The target is the gamma-butyrobetaine hydroxylase-like N-terminal domain-containing protein from Planctomycetia.

Target sequence: MDAPKSIEASRDDRELRITWNDGHQSAYGFKYLREQCQCAQCVDEITGELLLDPDSVPTDIQINDAKLVGNYALKIIWSNGHDTGLYTWIRLRELCHSSTGQQPPTGTDD

Starting nanobody (VHH), numbered sequentially along the chain: QVKLEESGGGLVQAGGSLRLSCAASGRTSSIDEVGWFRQTPGKERELVAAIEMSDGDSHYADSVKGRFTISRDNAKSTVYLQMNSLKPEDTAVYYCAALNRRPLSLYWGPGTQVTVSS

Co-folded model of the target and the binder:
Amino acid sequence: MDAPKSIEASRDDRELRITWNDGHQSAYGFKYLREQCQCAQCVDEITGELLLDPDSVPTDIQINDAKLVGNYALKIIWSNGHDTGLYTWIRLRELCHSSTGQQPPTGTDD
Amino acid sequence: QVKLEESGGGLVQAGGSLRLSCAASGRTSSIDEVGWFRQTPGKERELVAAIEMSDGDSHYADSVKGRFTISRDNAKSTVYLQMNSLKPEDTAVYYCAALNRRPLSLYWGPGTQVTVSS
Repeated sequence: MDAPKSIEASRDDRELRITWNDGHQSAYGFKYLREQCQCAQCVDEITGELLLDPDSVPTDIQINDAKLVGNYALKIIWSNGHDTGLYTWIRLRELCHSSTGQQPPTGTDD
Repeated sequence: QVKLEESGGGLVQAGGSLRLSCAASGRTSSIDEVGWFRQTPGKERELVAAIEMSDGDSHYADSVKGRFTISRDNAKSTVYLQMNSLKPEDTAVYYCAALNRRPLSLYWGPGTQVTVSS
């Protein structure tokens, strides 16, 4: 449960899909995932206050690039130029668990 | 789709060396970056080293700089991790991961155990 088995983005569906080692599958819309960025431009590191205006995130945002970075993280470079977003494997799993009512489409096995 | 297979793990005494291999098969021409990660029980997988497949540009975790070297052989679709001056703290399961950027995907190998005895 510590790390994903695989990660795949779909440009057409505008979502990131993760298959986890326990067989759970999750999907995150790109706009949602961008809104969940916890970098210092998006969230105040001391207070936790949301600095990002969600309405500033385009509904058609895409992932332009990504890089493996130190200490358990994937860096995502977004099509609107935002490039400070680091997503840890634990954070990605938490977004699946903490999103109320948001579950990946999973046929009959959900 | 990309399939990864690690090899070269084993038991070694502190101060020794091992060379890990990560052989890729499938759509290997789409691989943009390969990383080696390691994991001890109860902790997240941490990045050890990563290499850009196009130009060989590499980066390392601070804990392994100067001791580990990542390299690639694009003709064989294989990435290597040369591990020198091994310490007991390097004991972990080592995983390789392949990153494709367009569209974004990440796949892992099954892992290989490295055990460094004092």

All structures and binding outcomes here were predicted from computer models, and none was measured.

## Variant 1: CDR1 and CDR3 charges

In the starting binder, p.Glu33His/p.Arg101Met replaced two residues that formed salt bridges, Glu33 with target Lys67 and Arg101 with target Asp65. The double change was predicted to hurt binding badly, and the starting design remained the current lead. No reliable complex emerged. Removing both charge pairs may have left too little to position the binder, but their effects were not separated.

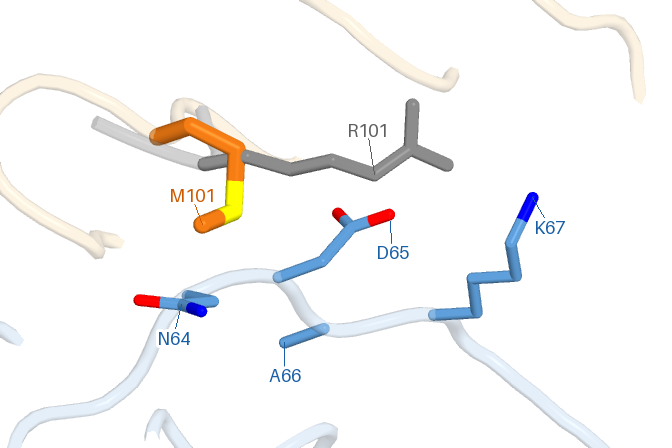
The p.Arg101Met change near target Asp65, Ala66 and Lys67, with the old side chain gray, the new one orange and target residues blue. Here and below, any dashes link polar atoms that lie close in one sampled model; the discussion ignores those that don't recur across predictions.

## Variant 2: CDR3 leucines

The p.Leu99Met/p.Leu106Phe variant altered binder Leu99, which rested on target Ala66 and Lys67, and binder Leu106, which lay against target Ile7 and Trp89. It was predicted to bind far less strongly than the current lead and was dropped. Its placement on the target was uncertain, so there were no contacts to explain why these hydrophobic swaps fared poorly.

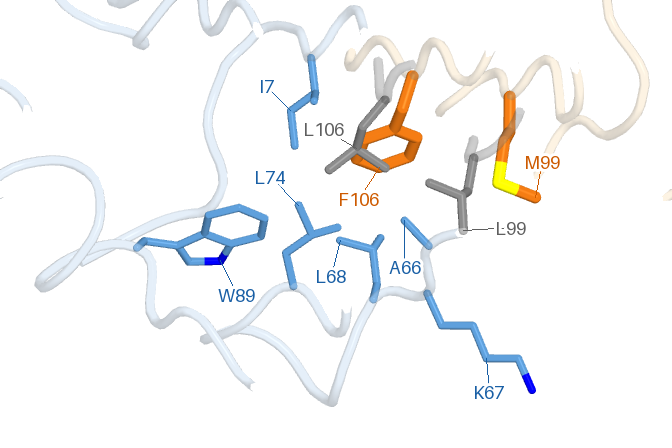
The p.Leu99Met/p.Leu106Phe changes with target Ile7, Ala66, Lys67 and Trp89.

## Variant 3: positions 35, 99 and 101

Next came p.Gly35Tyr/p.Leu99Met/p.Arg101Met. Binder Gly35 only grazed target Leu68, Leu99 touched target Ala66 and Lys67, and Arg101 paired with target Asp65 while sitting near the like-charged Lys67. Against the current lead, this variant was expected to bind much tighter, and all three changes were carried forward.

The binder shifted on the target. Its Tyr35 lay against target Leu68 and hydrogen-bonded to that residue's backbone, Met99 touched target Ala66 and Leu68, and Met101 had no lasting partner. Filling the space beside glycine with a ring and a hydrogen-bond donor plausibly helped, although no change was isolated.

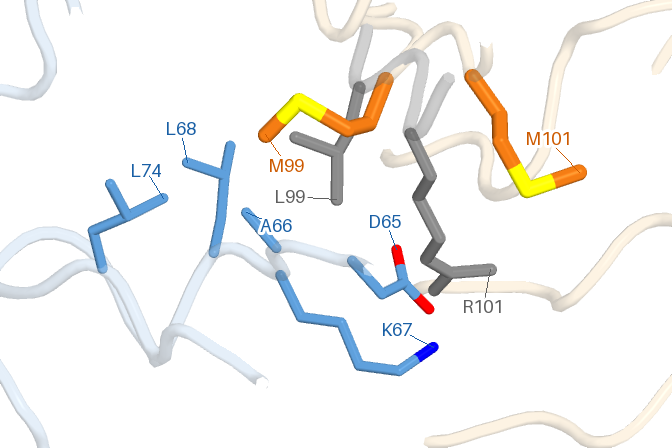
The p.Leu99Met/p.Arg101Met changes with target Asp65, Ala66, Lys67 and Leu68.

## Variant 4: position 106

The p.Leu106Ile change affected a CDR3 residue that now touched target Ile7 and Leu68 and made a backbone-to-backbone hydrogen bond with Ile7. Modelled in complex with the target, the variant seemed a much weaker binder and was set aside. Ile106 kept the same partners, so the contacts did not explain the loss. Branching nearer the backbone may have suited the space less well.

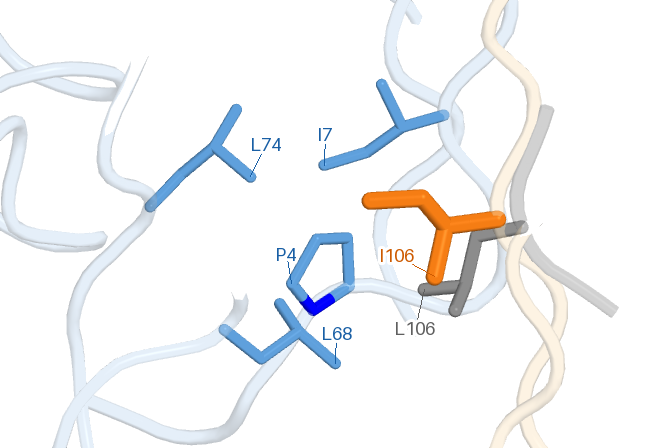
The p.Leu106Ile change with target Pro4, Ile7, Leu68 and Leu74.

## Variant 5: positions 35, 104 and 105

In p.Tyr35Phe/p.Leu104Lys/p.Ser105Gly, binder Tyr35 lost the hydroxyl available to bond with target Leu68. Binder Leu104 had touched target Ala9, Ile63 and Ala66, and Ser105 had touched target Glu8. Together the changes were computed to hurt binding severely and were not kept. The complex could not be modelled with confidence. A lost hydrogen bond, a charge among nonpolar residues and a floppier loop were all possible causes.

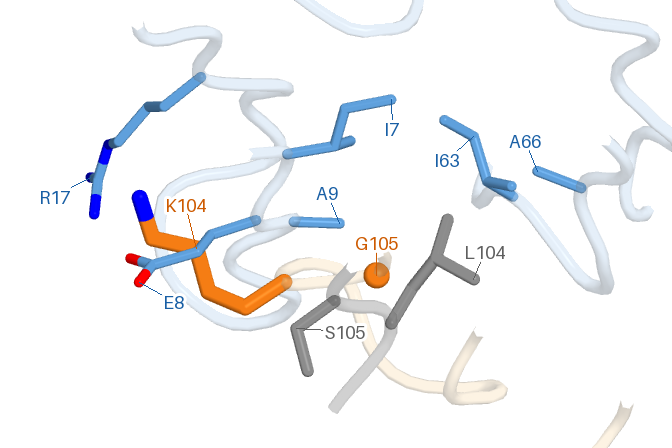
The p.Leu104Lys/p.Ser105Gly changes laid onto the earlier design's pose, with target Glu8, Ala9, Ile63 and Ala66.

## Variant 6: positions 33 and 99

The p.Glu33Gln/p.Met99Trp variant replaced binder Glu33, salt-bridged to target Lys67, and Met99, which lay on target Ala66 and Leu68. Its predicted binding was far weaker than that of the current lead, which stood. Gln33 still touched target Lys67, while Trp99 reached target Ile7, Ala66 and Leu74 and bonded to the Ala66 backbone. The bulky indole may have strained the fit despite its reach, but either change could have been responsible.

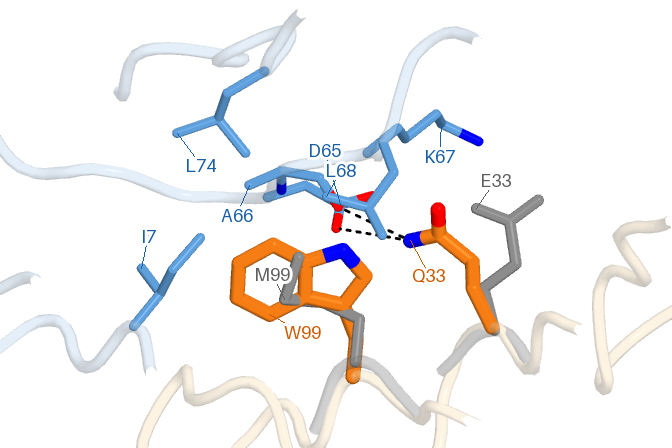
The p.Glu33Gln/p.Met99Trp changes with target Ile7, Ala66, Lys67 and Leu74.

## Variant 7: positions 33, 52 and 106

With p.Glu33Met/p.Glu52Leu/p.Leu106His, the binder gave up both glutamates that paired with target Lys67, along with the leucine against target Ile7 and Leu68. The variant was expected to bind much more weakly than the current lead and was discarded. It found no dependable docking position. Leaving the target's lysine without an acidic partner may have been costly, as may putting a polar ring on a nonpolar patch.

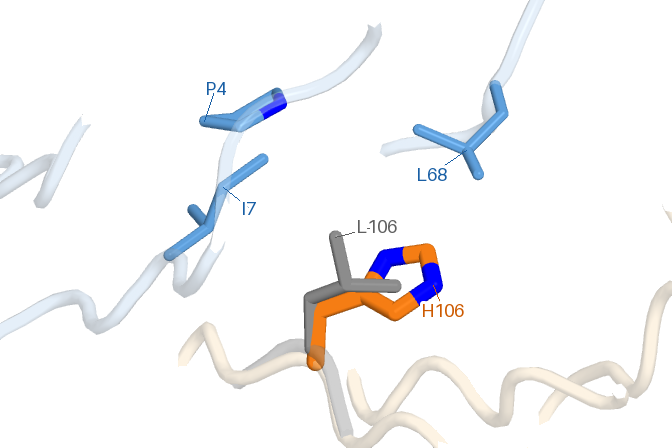
The p.Leu106His change laid onto the earlier design's pose, with target Pro4, Ile7 and Leu68.

## Variant 8: positions 106 and 107

The p.Leu106Phe/p.Tyr107Asn changes involved binder Leu106, against target Ile7 and Leu68, and Tyr107, which had no consistent contact. In the modelled complex the variant appeared to be a stronger binder, and it became the current lead.

Binder Phe106 kept both partners and the backbone bond to target Ile7, while Asn107 brushed target Lys5. The phenyl ring may have covered the nonpolar patch more fully, though the two changes were not separated. Phe106 had also been in variant 2, so its value may have depended on the surrounding residues or the shifted pose.

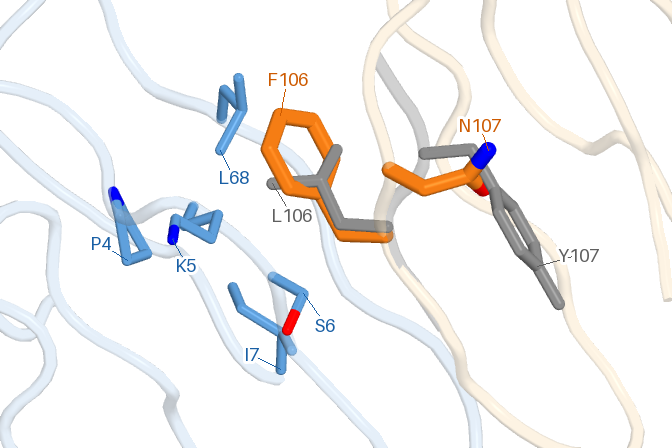
The p.Leu106Phe/p.Tyr107Asn changes with target Lys5, Ile7 and Leu68.

## Variant 9: position 33

On its own, p.Glu33His removed the salt bridge between binder Glu33 and target Lys67. The change was predicted to help binding and was carried forward.

His33 hydrogen-bonded to target Asp65 and the Ala66 backbone while resting against Lys67. Histidine probably suited this stretch of mixed charge because it could donate hydrogen bonds without bringing another acid near target Asp65, and binder Glu52 still paired with the lysine. The same change had been part of variant 1, where the background and accompanying change differed.

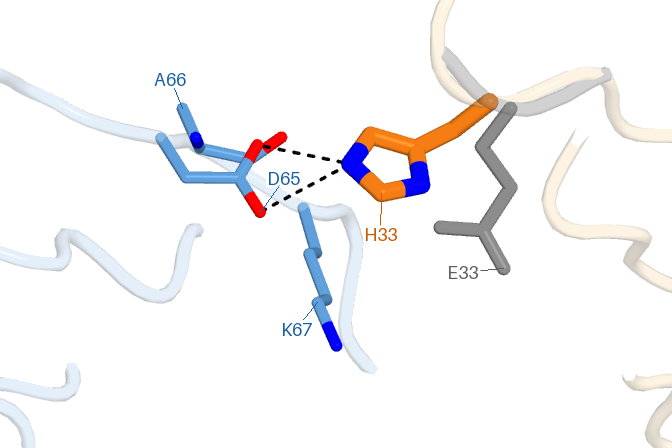
The p.Glu33His change with target Asp65, Ala66 and Lys67.

## Variant 10: position 35

The p.Tyr35Arg change replaced the binder ring that lay on target Leu68 and bonded to its backbone. The variant was computed to bind far less strongly than the current lead and was dropped. No trustworthy pose was found. Arginine can donate hydrogen bonds, but it probably matched the leucine surface poorly and brought positive charge near target Lys67.

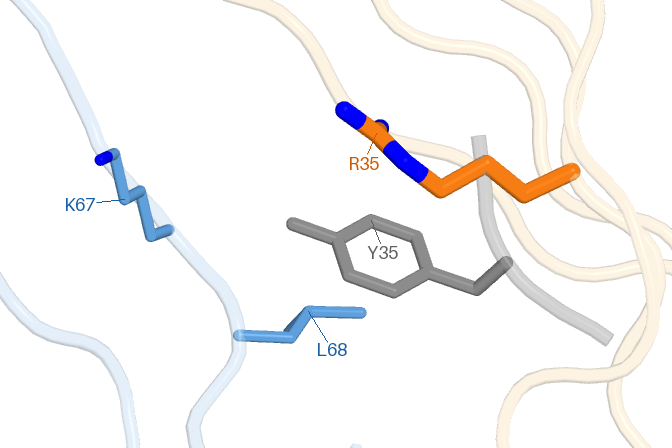
The p.Tyr35Arg change with target Lys67 and Leu68.

## Variant 11: position 106

The p.Phe106Tyr change added a hydroxyl to the binder ring lying against target Ile7 and Leu68. Compared with the current lead, predicted binding was much weaker, so phenylalanine stayed. Tyr106 kept those contacts and also touched target Ser6, but binder Phe37 and Arg45 lost target Asn71. The hydroxyl found no hydrogen-bond partner on the target, and accommodating it may have disturbed the framework contacts.

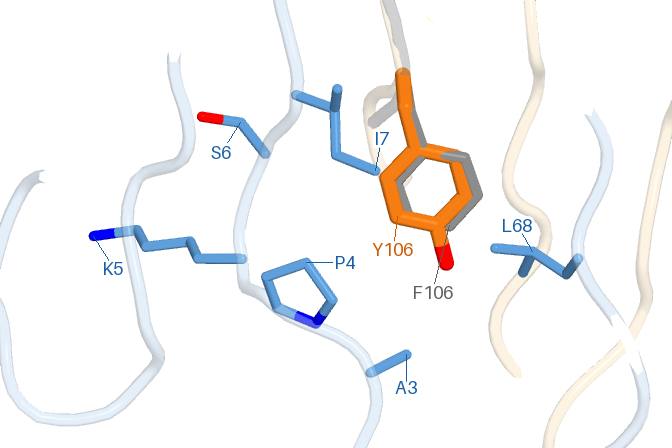
The p.Phe106Tyr change with target Ser6, Ile7 and Leu68.

## Variant 12: position 104

The p.Leu104Tyr change altered a binder residue nestled against target Ala9, Leu16 and Ile63, with a backbone-to-backbone bond to Ala9. In the model the variant seemed a far weaker binder, and it was not kept. Its binding mode was unresolved. A long ring with a polar tip was probably a poor match for this aliphatic pocket.

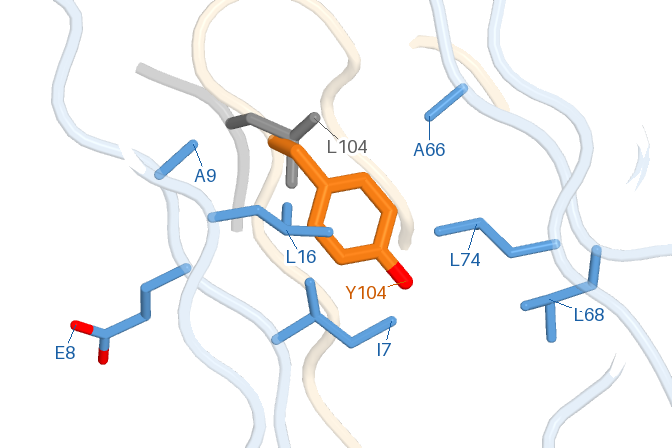
The p.Leu104Tyr change laid onto the earlier design's pose, with target Ile7, Ala9, Leu16 and Ala66.

## Variant 13: position 104

The p.Leu104Arg change replaced the same binder leucine, beside target Ala9, Leu16 and Ile63. It was predicted to hurt binding greatly, and leucine was retained. Again no convincing complex formed. As with the lysine in variant 5, the likely difficulty was the cost of placing a charge among nonpolar side chains.

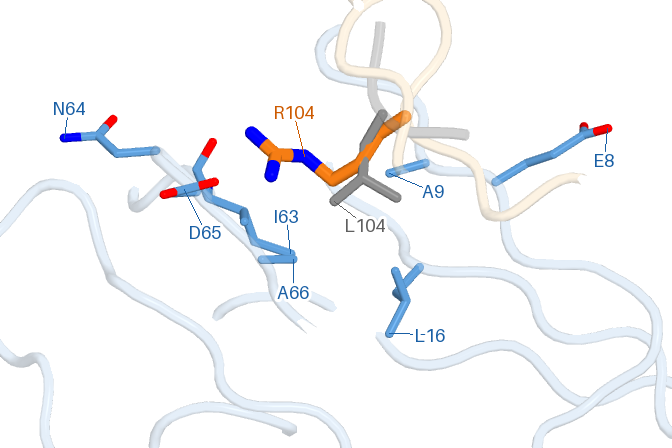
The p.Leu104Arg change laid onto the earlier design's pose, with target Ala9, Leu16 and Ile63.

## Variant 14: position 35

With p.Tyr35Met, a flexible nonpolar chain replaced the binder tyrosine that touched and hydrogen-bonded to target Leu68. The variant was expected to bind far less strongly than the current lead and was set aside. It could not be placed reliably. Together with the arginine result, this suggested that the site wanted both a ring and a hydrogen-bond donor.

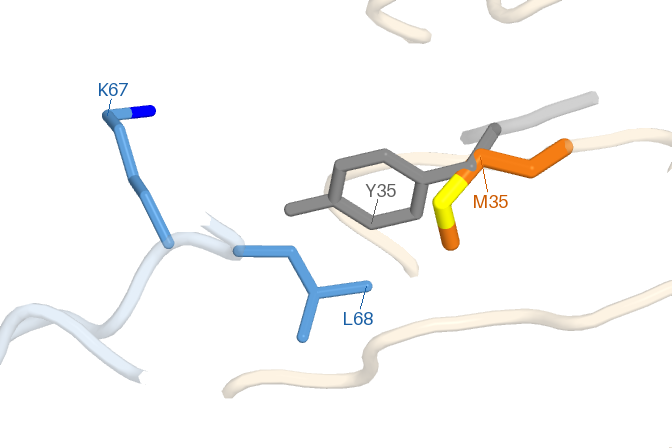
The p.Tyr35Met change with target Lys67 and Leu68.

## Variant 15: position 105

The p.Ser105Asn change affected a binder residue that only skimmed target Ile7 and Glu8. The variant and the current lead were predicted to bind about the same, so serine stayed. Asn105 touched the same residues just as lightly, suggesting that this side chain contributed little to the interface.

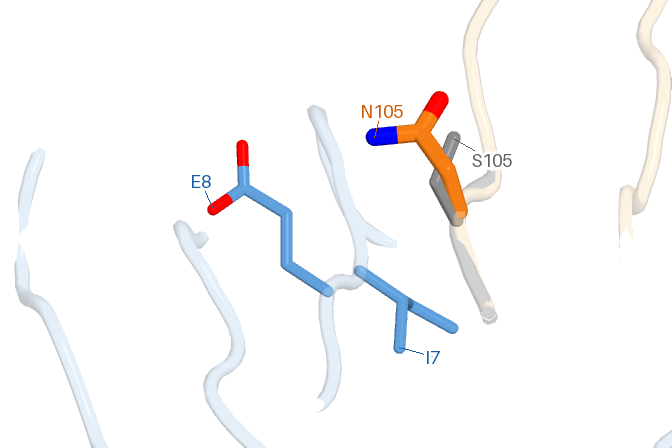
The p.Ser105Asn change with target Ile7 and Glu8.

## Variant 16: position 106

The p.Phe106Trp change enlarged the binder ring against target Ile7 and Leu68. Modelled with the target, the variant appeared to be a weaker binder and was dropped. Trp106 kept the old contacts, touched target Ser6 and bonded to the target Pro4 backbone, but binder His33 lost its bond to target Ala66. The indole may have been too large, with its satisfied hydrogen-bond donor perhaps making it less costly than tyrosine.

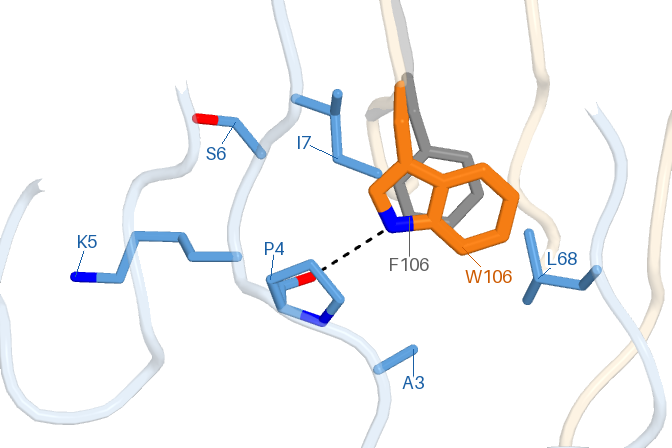
The p.Phe106Trp change with target Pro4, Ser6, Ile7 and Leu68.

## Variant 17: position 104

The p.Leu104Phe change put a phenyl ring where the binder's leucine met target Ala9, Leu16 and Ile63. It was computed to hurt binding, and the current lead stood. Phe104 kept those partners and reached target Ile7 and Ala66, while binder Glu52 lost its salt bridge to target Lys67. Staying nonpolar probably made it milder than tyrosine or arginine, but the extra bulk may have nudged the binder out of place.

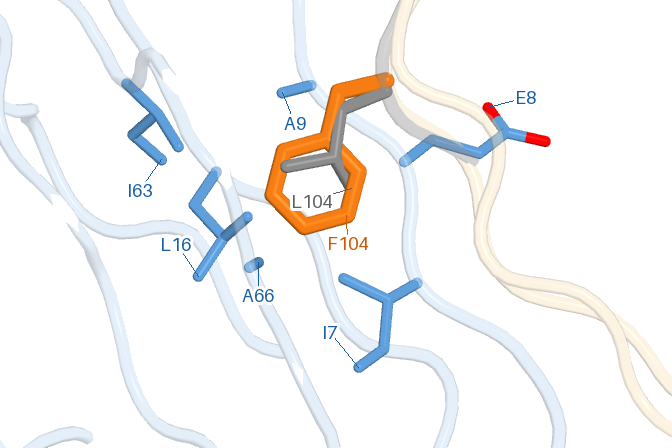
The p.Leu104Phe change with target Ile7, Ala9, Leu16, Ile63 and Ala66.

## Variant 18: positions 58 and 105

The p.Ser58Thr/p.Ser105Arg variant replaced binder Ser58, a CDR2 residue with no regular target contact, and Ser105, which grazed target Ile7 and Glu8. It was predicted to bind about as strongly as the current lead and was not adopted. Thr58 stayed out of contact. Arg105 formed a salt bridge with target Glu8, but binder Glu52 lost its own with target Lys67, and the two effects may have cancelled.

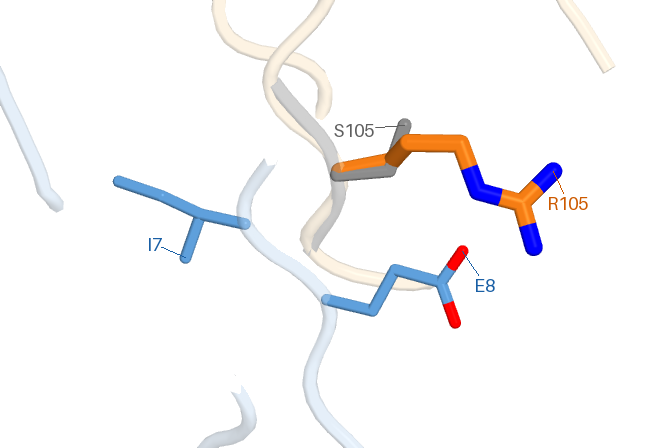
The p.Ser105Arg change with target Ile7 and Glu8.

## What the predictions favored

The best design was variant 9, carrying p.Glu33His/p.Gly35Tyr/p.Leu99Met/p.Arg101Met/p.Leu106Phe/p.Tyr107Asn relative to the start. It was predicted to bind far better than the starting nanobody, with a confidently modelled interface.

Final sequence: QVKLEESGGGLVQAGGSLRLSCAASGRTSSIDHVYWFRQTPGKERELVAAIEMSDGDSHYADSVKGRFTISRDNAKSTVYLQMNSLKPEDTAVYYCAAMNMRPLSFNWGPGTQVTVSS

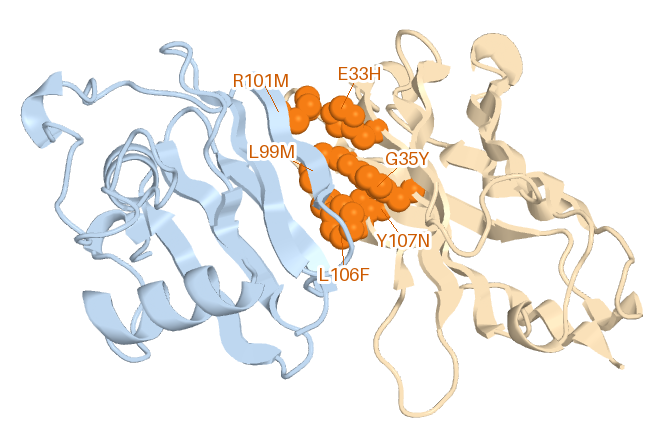
The whole final complex, with the target pale blue, the binder pale orange and the side chains that differ from the start as orange spheres.

The predictions favored a binder that gripped two stretches of the target. Along target Ile7 to Ala9, CDR3 paired backbone to backbone through positions 104 and 106, both of which needed nonpolar side chains of the right shape. Leucine was best at 104, against target Ala9, Leu16 and Ile63. Phenylalanine at 106, against target Ile7 and Leu68, beat tyrosine and tryptophan. Binder position 105, between them, tolerated asparagine or arginine.

Along target Asp65 to Leu68, the models favored binder His33 for hydrogen bonds to Asp65 and Ala66, and Tyr35 for covering Leu68 and bonding to its backbone. Binder Glu52 paired with target Lys67, and Met99 and Met101 lay on target Ala66 and Asp65, though none of these was tested alone. Framework residues Phe37, Glu44, Arg45, Leu47 and Trp108, never varied, completed the interface around the target's N-terminus and Leu68 to Asn71.

The predictions argued against replacing binder Tyr35, putting charge or aromatic bulk at 104, and putting a beta-branched, hydroxylated or oversized side chain at 106. Larger residues often touched more of the target yet were predicted to bind worse, so a close fit appeared to matter more than reach.